# Design review: a nanobody against a Hyphomicrobiales helix-turn-helix protein

Target sequence, possibly one domain of the helix-turn-helix protein: MSKLTAFAKFRPSSGMTLDAVAEIFNVDRKTILRWETGETPLPLKRMGEFERVTGFPPHELRPDLASIFGPPTSRPSKLEKTA

Starting nanobody: QWQLVESGGGLVQAGGSLRLSCTASGFTSPNNLMGWYRQTAGNEREWVAFIIDDGRATYADSVKGRFTISRDNAKNTVYLQMNSLKPEDTAVYYCATWARIRGIPGMYWGQGTPVTVSS

Here is the predicted structure of the unmutated complex.
């Protein structure tokens, strides 16, 4: 439950297949499934790509790292740790 | 107010070609993911092709090798080159973009452009 991120909403809401999303991100289908379930976190090296393609801000894509994504512009602050 | 304006649909014989265009305007965020769906009477819309702002594209199996999606980022326009058309490609083709409007991400649709492939 707490592993789920905004990325899990992208493919179902877009209507694309797993193969289509895998091709967009140039990974295999298992990787997309692992990202969607939260089994594997979205890699930080590709965060700009995830934000650009999905339109979700980094703090929604990696809420576990919300403190790293900095001041409150389009991102919430580090509320996760203080709760 | 945002708009997606499709053009290029029409009547074509099997084996022919059409090029669809769609221009996005009035969105408050970039249209980084744009593409096409199609719908036949009595059926749900089905995905056809998508392209992201860096040119990476993906296609439904039924159109792969026959359709090519491209975009002109300066014009905020996406194109669908449809070659080797078959009667089963007959549908209303909808331009679509994934966008965030008033904080709500979702797929947004144009009015559609009809394509009829005869004989």
């Amino acid at each position: 439950m707490s592993k789920l991120t905004a990325f899990a909403k992208f493919r179902p809401s877009s209507g694309m297949t797993l193969d289509a999303v895998a091709e967009i991100f140039n990974v295999d289908r298992k990787t997309i499934l692992r990202w969607e379930t939260g089994e594997t976190p979205l890699p930080l090296k590709r965060m700009g790509e995830f934000e650009r393609v999905t339109g979700f801000p980094p703090h929604e894509l990696r809420p576990d790292l919300a403190s790293i994504f900095g001041p409150p512009t389009s991102r919430p602050s580090k509320l996760e740790k203080t709760a | 107010q945002w708009q997606l304006v499709e053009s290029g649909g029409g009547l074509v014989q099997a084996g022919g070609s059409l090029r669809l265009s769609c221009t996005a305007s009035g969105f408050t965020s970039p249209n980084n993911l744009m593409g096409w769906y199609r719908q036949t009477a009595g059926n749900e819309r089905e995905w056809v092709a998508f392209i992201i702002d860096d040119g990476r594209a993906t296609y439904a199996d039924s159109v792969k090798g026959r359709f090519t999606i491209s975009r002109d980022n300066a014009k905020n326009t996406v194109y669908l080159q449809m070659n080797s058309l078959k009667p089963e490609d007959t549908a209303v083709y909808y331009c679509a973009t994934w966008a965030r409007i008033r904080g709500i991400p979702g797929m947004y649709w144009g009015q559609g452009t009809p394509v009829t492939v005869s004989s």

The starting nanobody covers a largely nonpolar patch formed by target Phe10, Met16, Ala20, Ile24, Thr54 and Phe56. It also reaches polar target residues, including Ser14, Glu23, Glu49 and Arg52. Below, target residues are always labelled as such, and all others belong to the nanobody. Numbering is sequential along each chain and follows no antibody scheme. All structures and binding outcomes here are computed predictions, not laboratory measurements.

## 1. Asn31Thr

Asn31Thr in CDR1 leaves predicted binding essentially unchanged. Neither side chain makes a lasting contact with the target, which probably explains the tolerance. The starting design remains the running best.

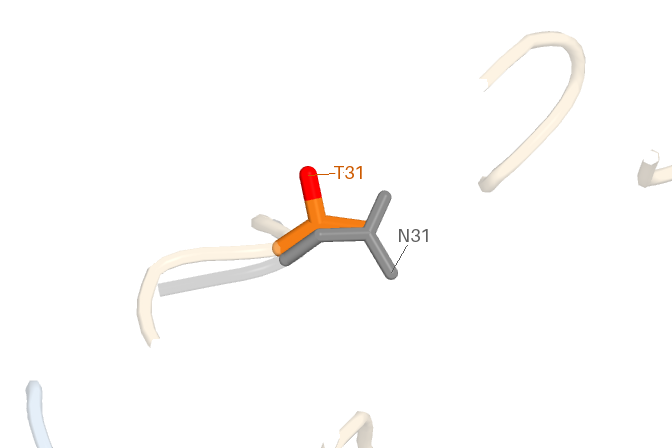
Asn31Thr, with the old side chain gray and the new one orange; target residues, blue in close-ups, are too distant to appear here. Dashes in these pictures mark polar contacts in a single prediction; the text follows the consensus of the predictions, so the two can differ.

## 2. Met107Thr

With Met107Thr in CDR3, predicted binding is reduced. Methionine rests against target Ser14, whereas the threonine candidate cannot be placed reliably on the target. A shorter, more polar side chain may suit this position poorly, and the mutation is dropped.

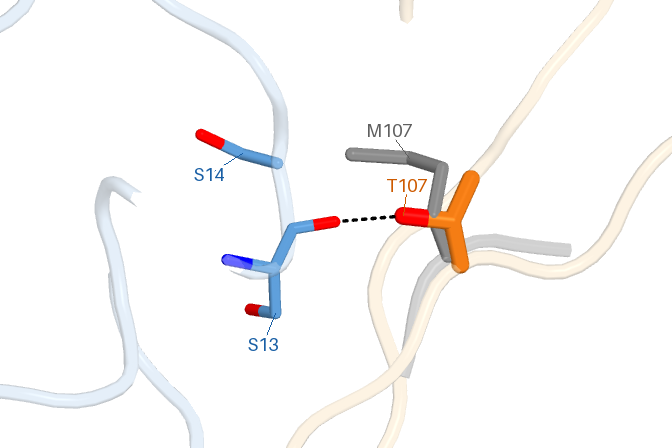
Met107Thr beside target Ser13 and Ser14.

## 3. Thr58Tyr

Thr58Tyr in CDR2 has no clear effect on predicted affinity. Threonine touches target Ala20, Glu23 and Ile24 and hydrogen-bonds to the glutamate. Tyrosine retains only the packing against target Glu23 and Ile24, where its broad ring may offset the losses. Thr58 stays.

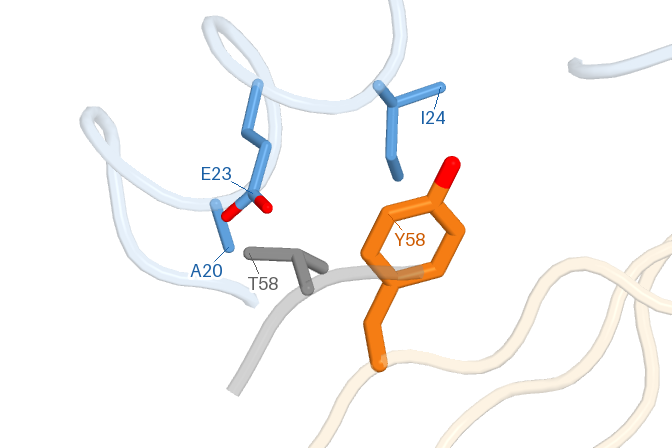
Thr58Tyr with target Ala20, Glu23 and Ile24.

## 4. Asn32Trp and Arg56Ile

This candidate pairs Asn32Trp in CDR1 with Arg56Ile in CDR2, and the modelled interface deteriorates. In the running best, Asn32 lies against target Arg52 and hydrogen-bonds to its backbone. Arg56 bonds to the backbone of target Ile24 and forms a salt bridge with target Glu49, though it also sits near the like charge of target Arg46. The candidate has no dependable bound arrangement, so it cannot show which mutation is responsible. Neither is kept.

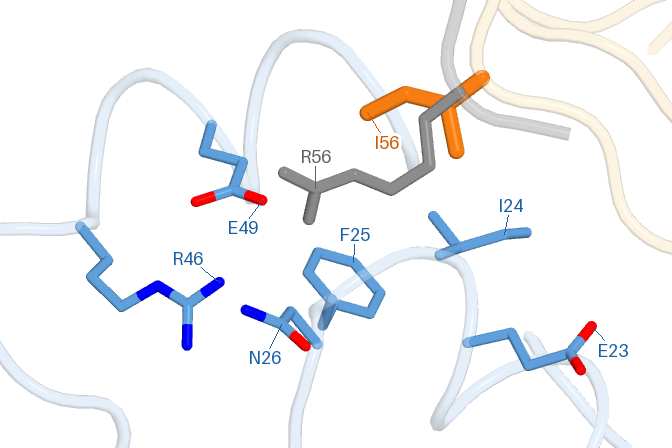
Arg56Ile among target Glu23, Ile24, Arg46 and Glu49.

## 5. Asp53Glu

Predicted binding is about the same after Asp53Glu in CDR2. Aspartate forms a salt bridge with target Arg52, while the longer glutamate only grazes that residue, suggesting that the bridge contributes little. Asp53 is retained.

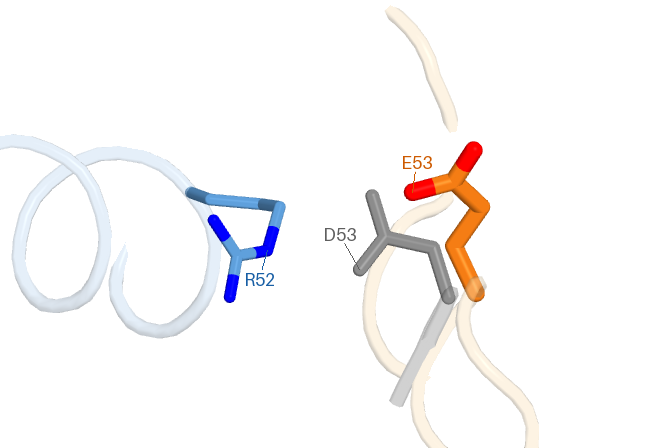
Asp53Glu next to target Arg52.

## 6. Leu33Phe

Leu33Phe in CDR1 leaves predicted affinity about level. Leucine contacts target Phe10, and the larger ring also reaches target Met16 and Ile24. However, Thr58 loses its packing against target Glu23, as does Trp98 against target Ser14. Gains and losses may cancel, and Leu33 stays.

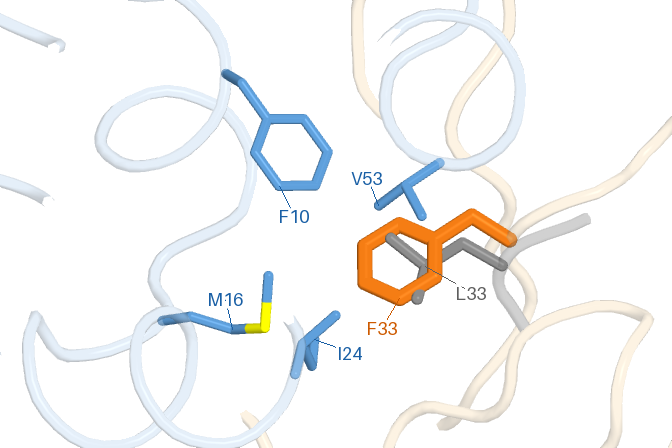
Leu33Phe with target Phe10, Met16, Ile24 and Val53.

## 7. Met107Ile

Met107Ile in CDR3 improves predicted binding. The contacts do not explain this, since methionine touches target Ser14 and isoleucine has no persistent partner. One possibility is that a stiffer side chain of similar size and nonpolar character steadies the loop. This candidate becomes the running best.

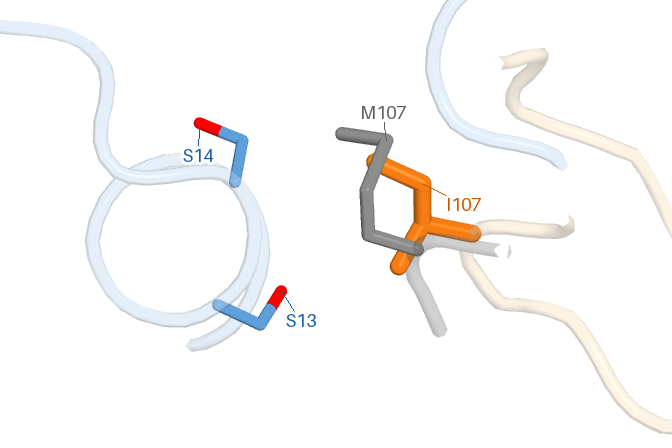
Met107Ile beside target Ser13 and Ser14.

## 8. Arg56Ile

With Arg56Ile alone, predicted binding is effectively unchanged. Isoleucine gives up the salt bridge to target Glu49 and the hydrogen bond to the backbone of target Ile24, and merely brushes target Glu23 and Ile24. Meanwhile, Arg100 gains a hydrogen bond to the backbone of target Gly55. The contacts of Arg56 appear dispensable, but the mutation is not carried forward.

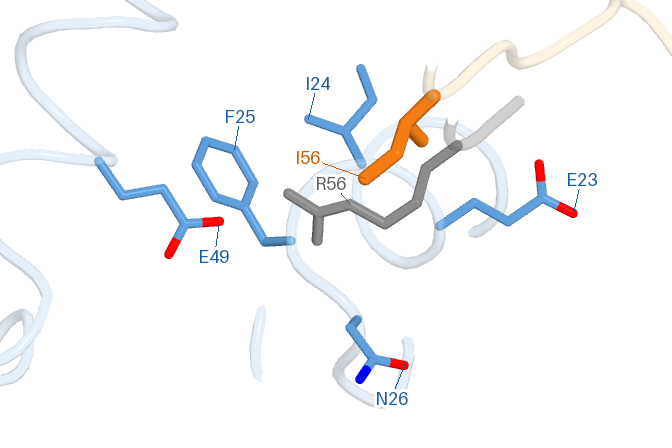
Arg56Ile near target Glu23, Ile24 and Glu49.

## 9. Trp98Ile

Predicted affinity increases with Trp98Ile in CDR3. Tryptophan spans target Phe10, Ser13 and Ser14, while isoleucine keeps only the nonpolar contact with the phenylalanine. Arg100 also gains a hydrogen bond to the backbone of target Gly55, so the smaller residue may let the loop settle more favorably. Ile98 joins Ile107 in the running best.

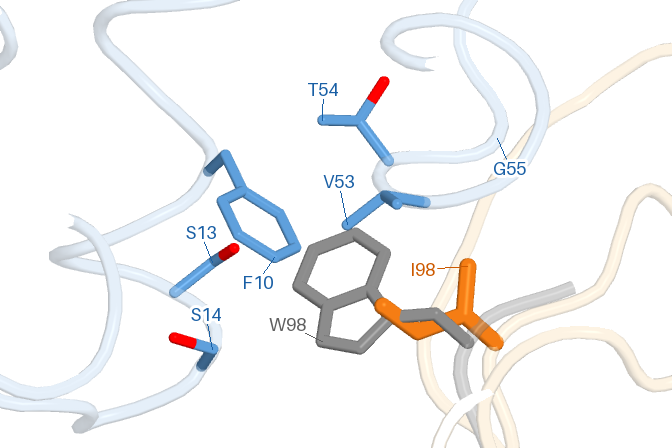
Trp98Ile with target Phe10, Ser13, Ser14 and Thr54.

## 10. Arg56Ser and Pro105Ala

Combining Arg56Ser in CDR2 with Pro105Ala in CDR3 makes little difference to predicted binding. Serine loses the arginine's bonds to target Ile24 and Glu49, but also removes a positive charge near target Arg52. Alanine lies against target Gly55 and Phe56, as proline does. The nanobody shifts, and Leu33 leaves target Phe10. Neither mutation is adopted.

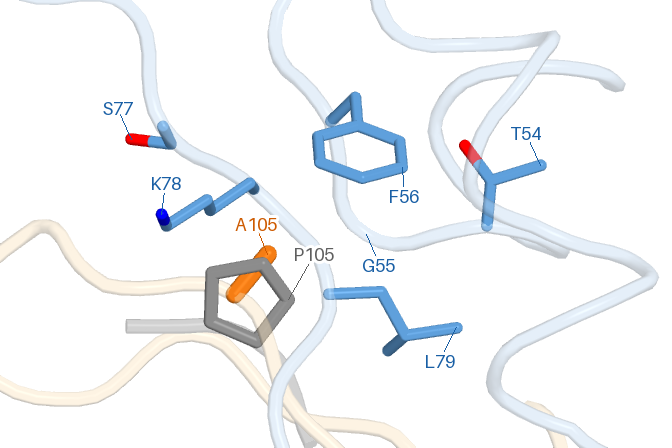
Pro105Ala near target Thr54, Gly55, Phe56 and Leu79.

## 11. Thr58Tyr

Thr58Tyr, now made alongside Ile98 and Ile107, sharply reduces predicted binding. Threonine sits against target Ala20 and Ile24 and hydrogen-bonds to target Glu23, whereas tyrosine yields no reliable complex. The same mutation is neutral in candidate 3, so the CDR3 changes may have left the interface less able to accommodate a ring here. Thr58 stays.

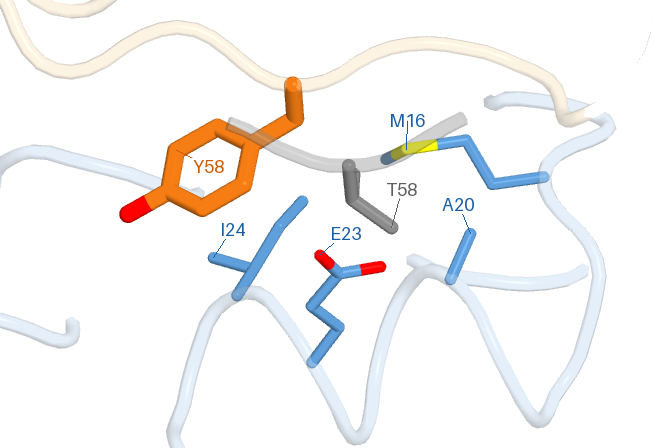
Thr58Tyr with target Met16, Ala20, Glu23 and Ile24.

## 12. Leu33Tyr

Leu33Tyr in CDR1 causes a large decrease in predicted affinity. Leucine contacts target Phe10, but the tyrosine candidate's placement is too uncertain to assign contacts. A bulky ring with a polar hydroxyl may fit poorly against this nonpolar patch. The mutation is discarded.

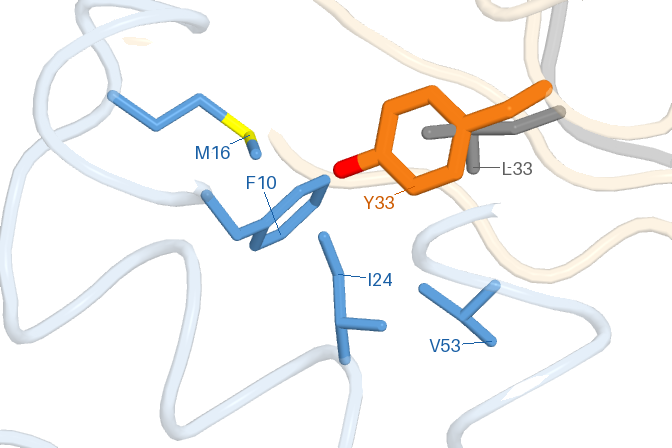
Leu33Tyr with target Phe10, Met16, Ile24 and Val53.

## 13. Thr58Val

The modelled interface improves with Thr58Val in CDR2. Replacing the hydroxyl with a methyl removes the hydrogen bond to target Glu23, and valine nestles against target Ala20, Glu23 and Ile24. This helix face seems to favor a compact nonpolar group.

Elsewhere, framework Trp47 gains contact with target Gly15, Leu33 leaves target Phe10, and Arg56 loses both its bridge to target Glu49 and its proximity to target Arg52. Val58 enters the running best.

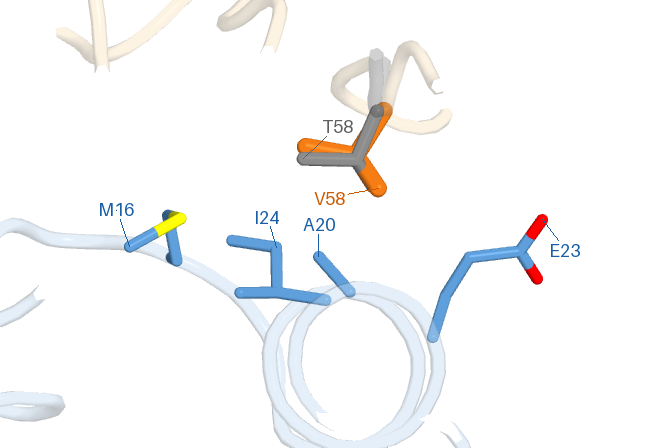
Thr58Val with target Met16, Ala20, Glu23 and Ile24.

## 14. Ile107Val

Ile107Val in CDR3 reduces predicted binding. In the running best, isoleucine now rests on target Ser14, while the shorter valine scarcely reaches target Ser13 and Ser14. Arg100 loses its salt bridge to target Glu51 and its hydrogen bond to target Gly55. Asn32 and Asp53 regain bonds to target Arg52, and Leu33 returns to target Phe10, apparently without making up the loss. Ile107 stays.

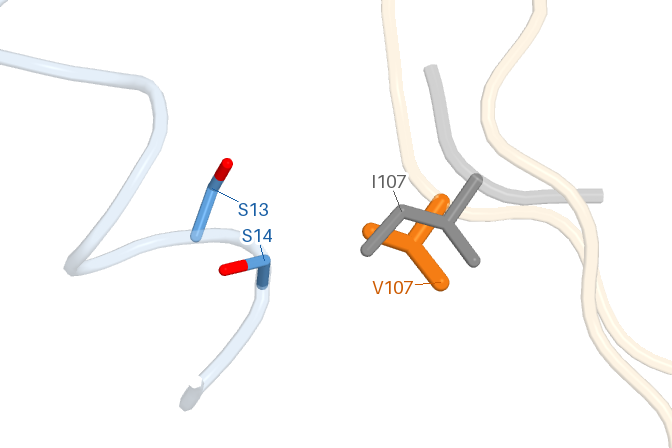
Ile107Val beside target Ser13 and Ser14.

## 15. Leu33Phe

When Leu33Phe is made in the current running best, the modelled interface deteriorates severely. Leucine touches target Ile24, and phenylalanine adds target Met16 and Val53. However, the nanobody moves and Arg100 loses contact with target Pro57. The ring tolerated in candidate 6 now seems to fit only by displacing the binder, and it is not kept.

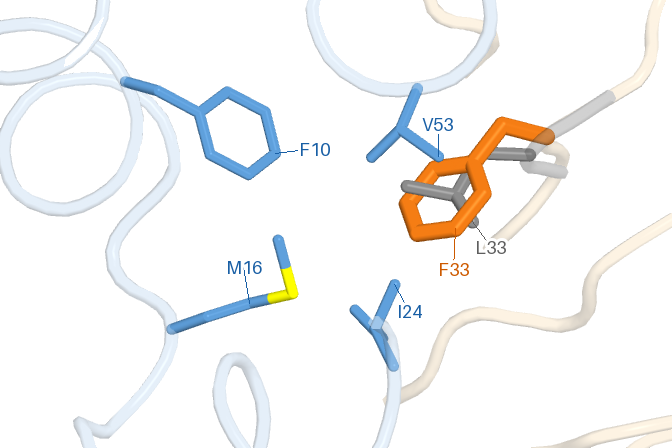
Leu33Phe among target Phe10, Met16, Ile24 and Val53.

## 16. Phe50Tyr and Ile98Pro

Phe50Tyr in CDR2 and Ile98Pro in CDR3 together leave predicted affinity roughly unchanged. Either aromatic ring contacts target Met16, and proline preserves isoleucine's packing against target Phe10 and Thr54. Although Pro105 loses contact with target Gly55, the similar packing is consistent with a neutral result. The running best stands.

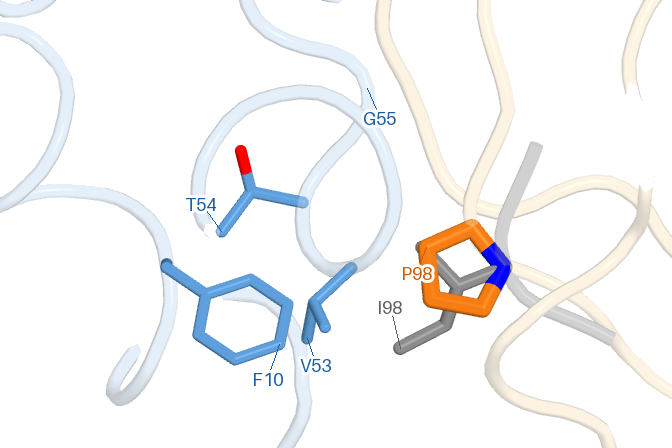
Ile98Pro with target Phe10, Val53, Thr54 and Gly55.

## 17. Ile107His

Predicted binding is greatly reduced by Ile107His in CDR3. Histidine trades packing against target Ser14 for a hydrogen bond to the backbone of target Ser13. Pro105 loses target Gly55, while Leu33 regains target Phe10 and Asp53 pairs with target Arg52. A polar ring appears to be a poor substitute for aliphatic bulk here, and Ile107 is retained.

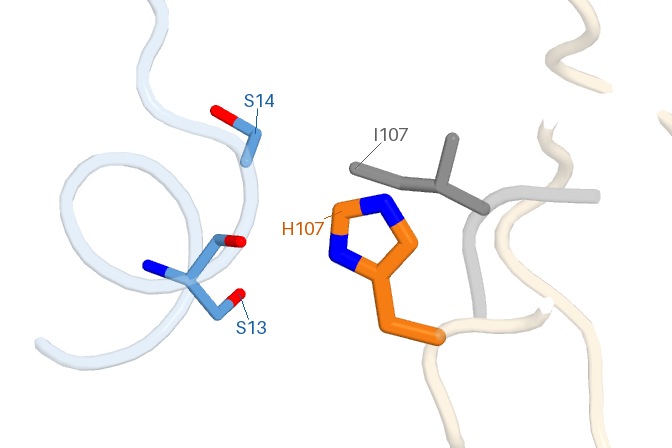
Ile107His beside target Ser13 and Ser14.

## 18. Ile52Leu and Arg100Tyr

With Ile52Leu in CDR2 and Arg100Tyr in CDR3, predicted affinity decreases. Isoleucine sits against target Ile24, whereas leucine only skims target Ile24 and Val53. Tyrosine keeps arginine's contact with target Pro57 but loses the salt bridge to target Glu51 and the hydrogen bond to the backbone of target Gly55. Asp53 gains a bridge to target Arg52. Either mutation could account for the decline, and both are dropped.

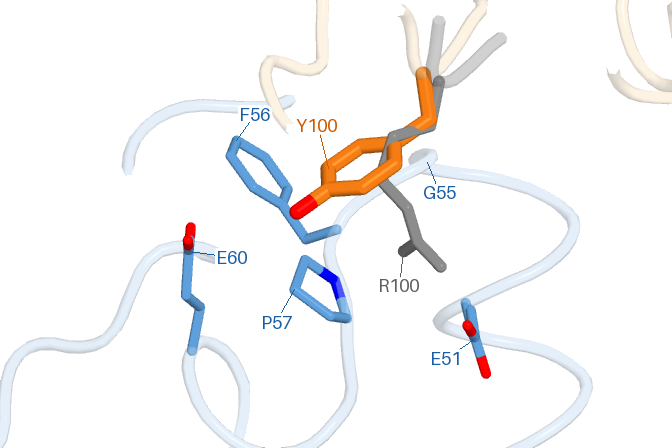
Arg100Tyr with target Glu51, Gly55, Pro57 and Glu60.

## 19. Ile52Thr and Asp54Ser

The CDR2 pair Ile52Thr and Asp54Ser improves predicted binding. Threonine, branched near the backbone like isoleucine, preserves the contact with target Ile24. Neither aspartate nor serine at position 54 holds a stable contact with the target. The contacts do not explain the gain, and neither mutation can be credited alone. Both are carried forward.

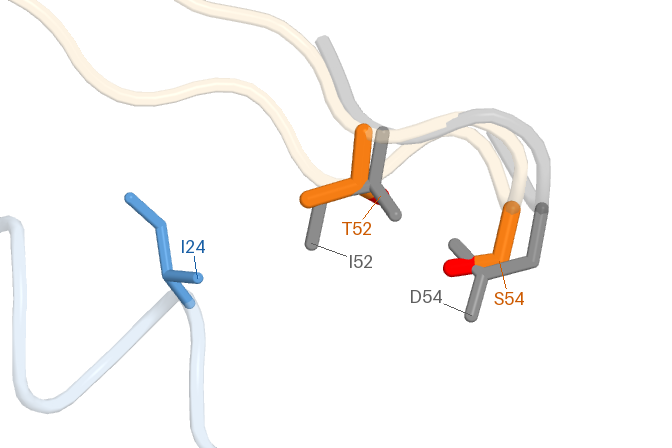
Ile52Thr and Asp54Ser with target Ile24.

## The resulting design

The best design overall is candidate 19: QWQLVESGGGLVQAGGSLRLSCTASGFTSPNNLMGWYRQTAGNEREWVAFITDSGRAVYADSVKGRFTISRDNAKNTVYLQMNSLKPEDTAVYYCATIARIRGIPGIYWGQGTPVTVSS

It carries Ile52Thr, Asp54Ser, Thr58Val, Trp98Ile and Met107Ile. Predicted binding is greatly improved over the start, and the interface is modelled with confidence. The model also places the target's C-terminal strand along the nanobody. Pro105 forms a main-chain hydrogen bond with target Glu80, and Ile107 does so with target Glu80 and Thr82. Tyr108 rests on target Thr82, and Trp109 on target Lys81.

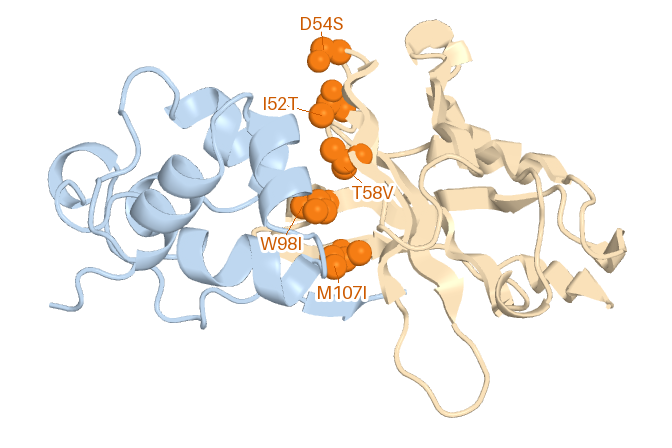
The final complex, with the target pale blue, the nanobody pale orange and side chains that differ from the start as orange spheres.

## What this target wants from a binder

The predictions favor moderately sized aliphatic side chains over the nonpolar patch: Leu33 against target Ile24 and Val53, Val58 against target Ala20 and Ile24, and Ile98 against target Phe10 and Thr54. Around them, Trp47 and Phe50 cover target Met16, Thr52 touches target Ile24, and Tyr37 hydrogen-bonds to the backbone of target Ser14. At position 107, isoleucine is preferred, and the smaller or more polar replacements reduce predicted binding.

Among charged residues, Arg100 looks worth preserving for its contacts with target Glu51, Gly55 and Pro57, although no single mutation isolates its role. Salt bridges to target Glu49 and Arg52 appear optional.

Once the interface has these compact residues, the predictions argue against aromatic rings at positions 33 and 58. Tolerance for a ring in one design may not carry over to the next, and added contacts do not by themselves increase predicted affinity.